# Mutating a minibinder against a DUF2505 protein

The target was a DUF2505 domain-containing protein from Myxococcota.

Target sequence: MGNVSFRFDQSADTVYEWVRDPDVIKRRGTALGEREIVVRQEGNAVLVERTVDAEVPSFAKKLFKPTNRVHETKDWDPATRSAKLLVDIKGTPVSIEGTIRIVPDGDGCLYNVDYTVKCSIPLIGKKLAEYVDGLTAKGMRDEYEWSKRELDARD

Starting minibinder: GFSFRALFFRALADVAEENPGTTADQVADAFESYAKTLERADEPDYEVARFLRQLRDEFRREGGLVTPSQKRFLRETAEALEEAQREAERRQ

All structures here were computed, so every effect on binding is a prediction, not a measurement.

## Q92L

The first candidate carried Q92L at the binder's C-terminus, where Gln92 hydrogen-bonded to the backbone of target Asp53. The mutation was predicted to be tolerated, ranking about level, and the starting design remained the running best. Leu92 only grazed target Val52 and Asp53, suggesting that the terminal bond had contributed little.

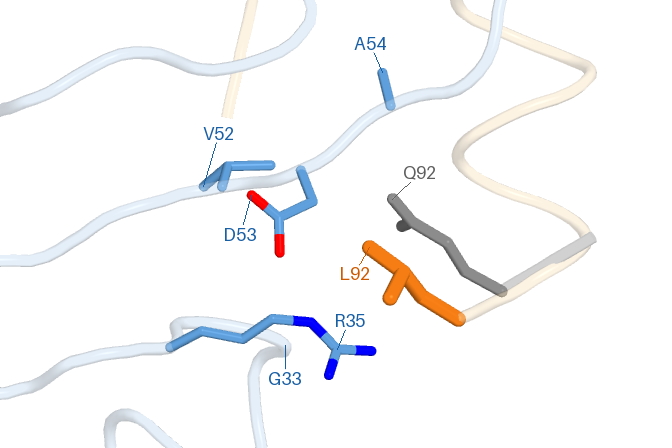
Q92L beside target Val52, Asp53 and Ala54, with the old side chain gray, the new one orange and target residues blue. These views use one predicted model apiece and draw its polar contacts as dashes; the text follows the consensus of the predictions, so the two can differ.

## R5F

In binder helix 1, R5F replaced an arginine that touched target Leu63, Phe64 and Lys65 and hydrogen-bonded to the Leu63 backbone. Predicted affinity was far higher, and this became the running best. Phe5 lay against target Phe64, while binder Val48 gained contact with target Leu63 and Phe64. An aromatic ring probably suited this greasy patch better than a positive charge beside a lysine.

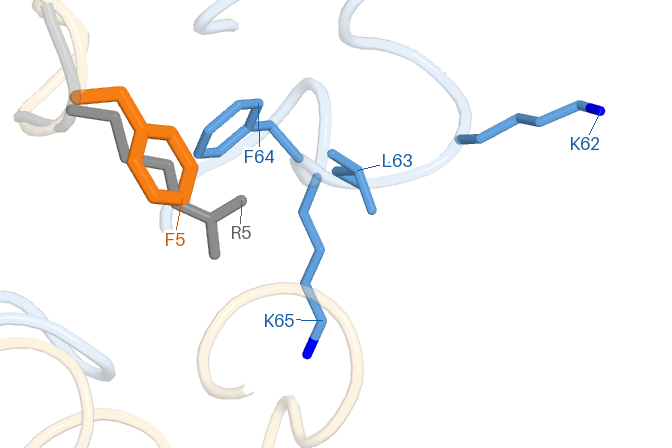
R5F with target Leu63, Phe64 and Lys65.

## S3N and V48A

S3N changed a loop serine that skimmed target Ala54 and Asn68; V48A shortened a helix 3 valine resting on target Leu63 and Phe64. The pair ranked better and was carried forward. Asn3 hydrogen-bonded to the backbone of target Glu55, and Ala48 formed a backbone-to-backbone bond with target Leu63, perhaps because alanine allowed a closer approach. Either mutation could have supplied the gain.

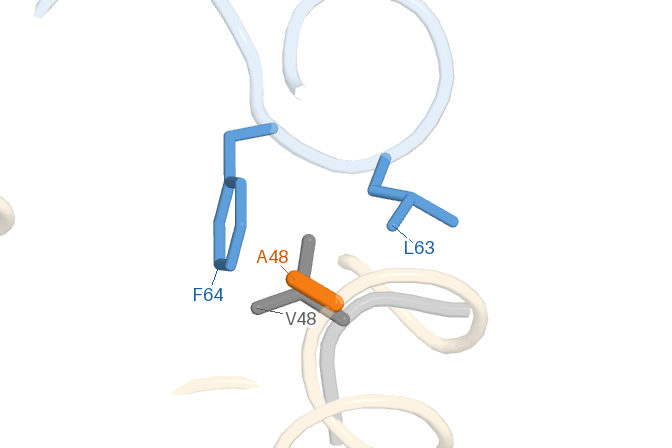
V48A with target Leu63 and Phe64.

## F2Y and D14L

F2Y added a hydroxyl to a loop ring touching target Ile89, Val132 and Leu135, while D14L removed a helix 1 aspartate hydrogen-bonded to target Tyr131. Together they were predicted to be severely damaging and were dropped. Tyr2 lacked the Val132 contact, Leu14 touched Tyr131 without bonding, and binder Glu18 lost its salt bridge to target Lys127. Polarity may have been misplaced at either site.

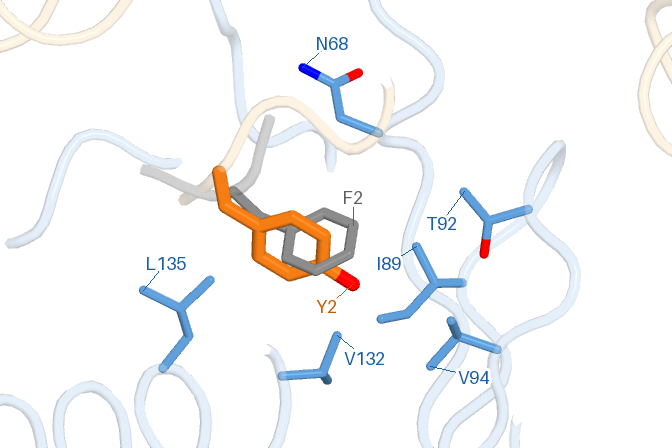
F2Y among target Ile89, Val132 and Leu135.

## A30V

A30V enlarged a helix 2 alanine at the fringe of target Ile121, Pro122 and Ile124. This candidate ranked worse than the running best. Val30 reached target Pro122, Leu123 and Ile124, but binder Phe4 and Tyr34 lost target Ile121, and binder Thr22 lost Leu123. The added bulk probably displaced neighboring contacts.

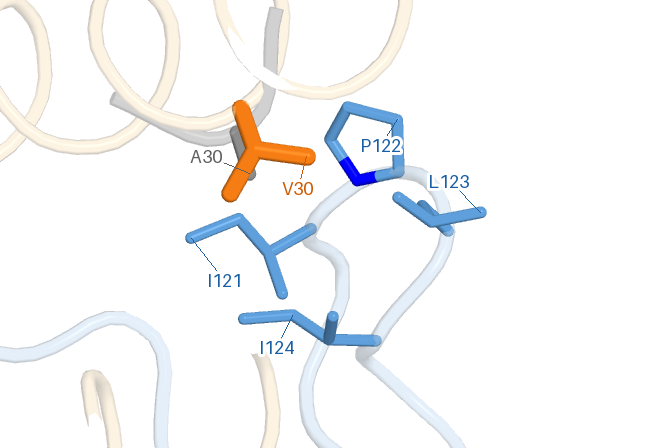
A30V with target Ile121, Pro122, Leu123 and Ile124.

## D14E, T37Y and E47L

D14E lengthened the aspartate bonded to target Tyr131, T37Y replaced a helix 2 threonine against target Thr92 and Pro93, and E47L replaced a helix 3 glutamate brushing target Lys62 and Leu63. Predicted to stabilize the complex, the trio became the running best. Glu14 kept the hydrogen bond and added a salt bridge to target Lys127. Tyr37 held its neighbors and bonded to the backbone of target Ser120, while Leu47 settled against Leu63. Longer reach and added hydrophobic contact plausibly helped, though no mutation was tested alone.

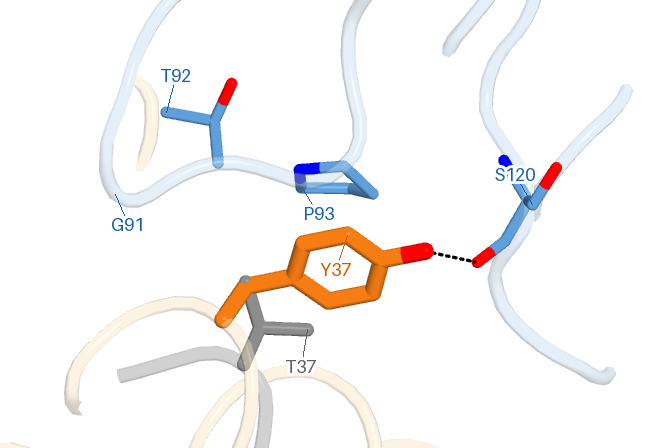
T37Y with target Thr92, Pro93 and Ser120.

## A48E

A48E replaced the binder alanine that touched target Phe64 and shared a backbone hydrogen bond with target Leu63. Predicted affinity was far lower, so alanine stayed. Glu48 still met Phe64, but the backbone bond vanished, as did the bond from binder Asp45 to target Lys65. This close, nonpolar site probably accommodated a long, charged side chain poorly.

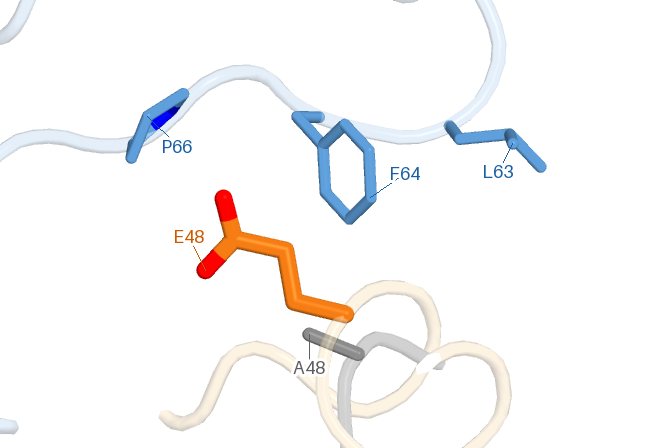
A48E with target Leu63, Phe64 and Pro66.

## N3Q and Y37R

N3Q extended the asparagine bonded to target Glu55, and Y37R replaced the tyrosine bonded to target Ser120. The candidate was much inferior by the score and was set aside. Arg37 bonded to the backbone of target Thr92 instead, Gln3 scarcely reached target Leu135, and binder Phe2 left its hydrophobic site for target Pro57. The rearranged N-terminus may explain part of the loss.

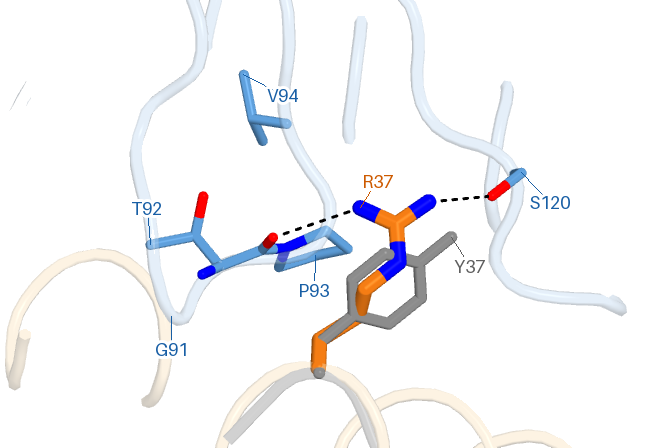
Y37R with target Thr92, Pro93 and Ser120.

## V15L and D42P

V15L altered a helix 1 valine touching target Leu123, Ile124 and Lys127. D42P replaced a loop aspartate that contacted target Arg69 and Lys90 and bonded to target His71, though near the like charge of target Glu49. The combination was predicted to destabilize the complex and was not kept. Leu15 lost Lys127, and Pro42 retained only Lys90. Losing polar contacts may have outweighed any relief from repulsion.

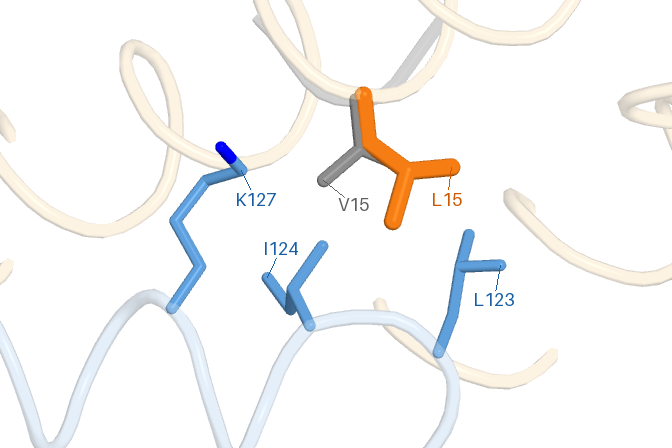
V15L with target Leu123, Ile124 and Lys127.

## F2N, Y37F and A41E

F2N removed the ring against target Ile89, Val132 and Leu135; Y37F removed the hydroxyl reaching target Ser120; A41E changed a loop alanine just meeting target Lys90 and Gly91. The result ranked worse, leaving the running best unchanged. Asn2 kept only Leu135, and Phe37 lost the Ser120 bond. A new hydrogen bond from Glu41 to the Gly91 backbone apparently did not compensate.

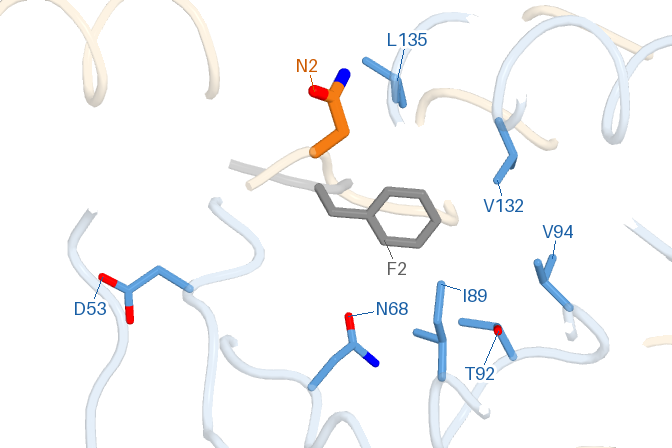
F2N with target Asp53, Ile89, Val132 and Leu135.

## N3S, Y37K and L47Q

N3S and Y37K replaced the binder's hydrogen-bond partners for target Glu55 and Ser120, and L47Q replaced the leucine against target Leu63. The set was predicted to be strongly damaging and was discarded. Lys37 still touched target Thr92 and Pro93, and Gln47 still touched Leu63, but both hydrogen bonds disappeared. Proximity alone seemed a poor substitute for matched chemistry.

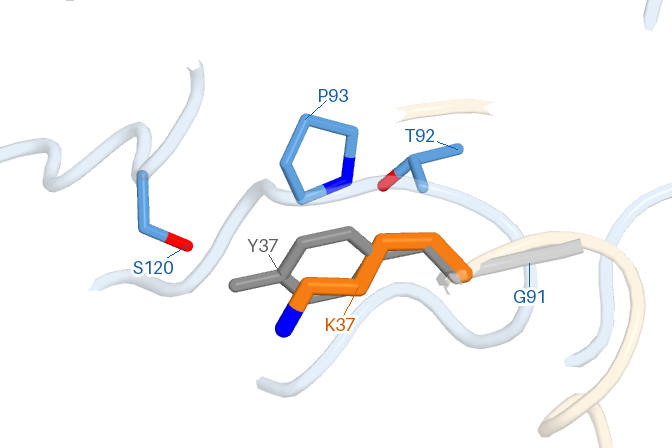
Y37K with target Thr92, Pro93 and Ser120.

## F2H, L7I and L38Y

F2H changed the ring against target Ile89, Val132 and Leu135, L7I reshaped a helix 1 leucine on target Tyr131, and L38Y enlarged a helix 2 leucine grazing target Gly91. This candidate ranked far below the running best. Ile7 retained Tyr131 and Tyr38 reached target Phe64, but His2 kept only Leu135, and binder Tyr37 lost its bond to target Ser120. As with tyrosine and asparagine, added polarity at position 2 may have contributed.

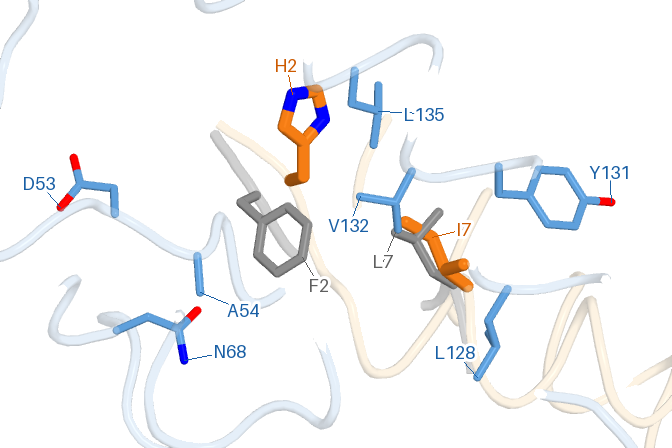
F2H and L7I with target Tyr131, Val132 and Leu135.

## E14D, Y34A and Y37F

E14D shortened the glutamate linking target Lys127 and Tyr131, Y34A removed a helix 2 ring lightly touching target Pro93 and Ile121, and Y37F deleted the hydroxyl bonded to target Ser120. Predicted affinity was lower, and the running best stood. Asp14 kept the Tyr131 bond without the salt bridge, Ala34 only skimmed Ile121, and Phe37 lacked the Ser120 bond. The missing polar links offered a plausible explanation.

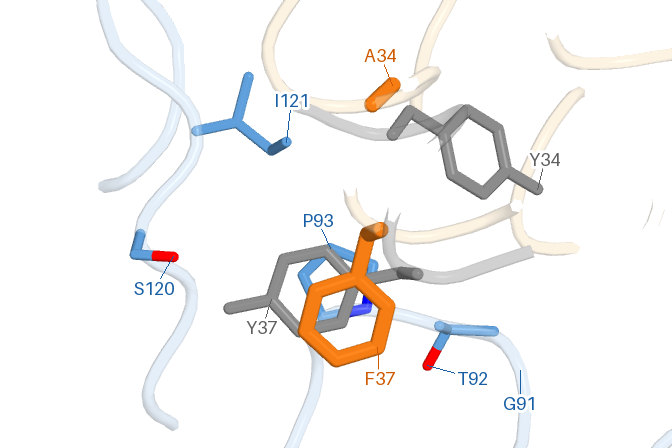
Y37F and Y34A with target Thr92, Pro93, Ser120 and Ile121.

## N3R and Y37I

N3R and Y37I exchanged the binder residues bonded to the backbones of target Glu55 and Ser120. They were predicted to destabilize the complex greatly and were not retained. Both bonds disappeared, although Ile37 stayed against target Thr92 and Pro93. Binder Phe2 moved to target Pro57 and Ala60, echoing the Gln3 candidate and suggesting that longer residues at position 3 disturbed the loop.

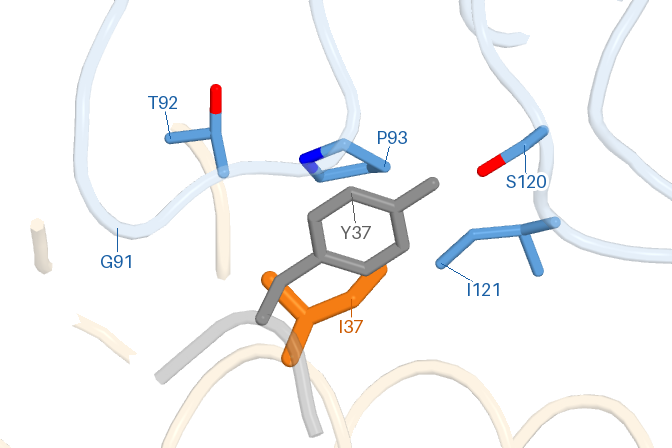
Y37I with target Thr92, Pro93 and Ser120.

## S33E, Y37M and D42Q

S33E changed a helix 2 serine against target Ile121 and Pro122, Y37M the tyrosine spanning target Thr92, Pro93 and Ser120, and D42Q the aspartate beside target Arg69, His71 and Lys90. The candidate ranked far worse and was dropped. Glu33 kept its neighbors, but Met37 held only Pro93 and Gln42 made no lasting contact. Those losses probably mattered, though their effects could not be separated.

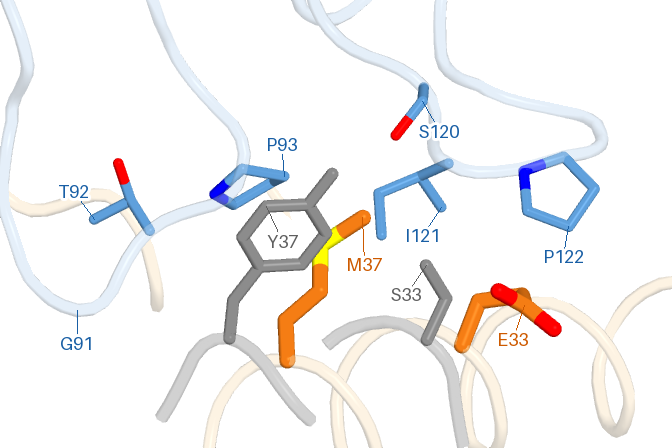
Y37M and S33E with target Pro93, Ser120, Ile121 and Pro122.

## The resulting design and what the target wants

The overall best combined S3N, R5F, D14E, T37Y, E47L and V48A. It ranked far better than the start, with a confidently predicted interface.

Final sequence: GFNFFALFFRALAEVAEENPGTTADQVADAFESYAKYLERADEPDYLAARFLRQLRDEFRREGGLVTPSQKRFLRETAEALEEAQREAERRQ

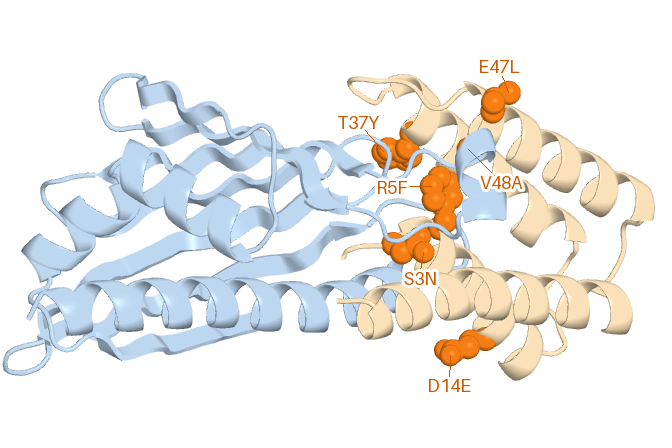
The whole final complex, with the target pale blue, the binder pale orange and side chains differing from the start as orange spheres.

The predictions favored nonpolar cover for target Leu63 and Phe64: phenylalanine at binder position 5, the only gain isolated by a single mutation, alongside Leu47, Phe51 and a small Ala48. Binder Phe2 met target Ile89, Val132 and Leu135, while binder Phe4, Phe8, Ala11 and Val15 lined the target's hydrophobic stretch from Ile121 to Leu128.

Around these patches, they favored polar groups of suitable reach: Asn3 and Tyr37 for the target backbone at Glu55 and Ser120, Glu14 for target Lys127 and Tyr131, and Asp42 for target Arg69, His71 and Lys90. Those preferences came from combined mutations and were less certain.

The predictions disfavored arginine at binder position 5, glutamate at 48 and valine's added bulk at 30. More tentatively, they argued against polar residues at 2, longer ones at 3 and giving up the tyrosine at 37.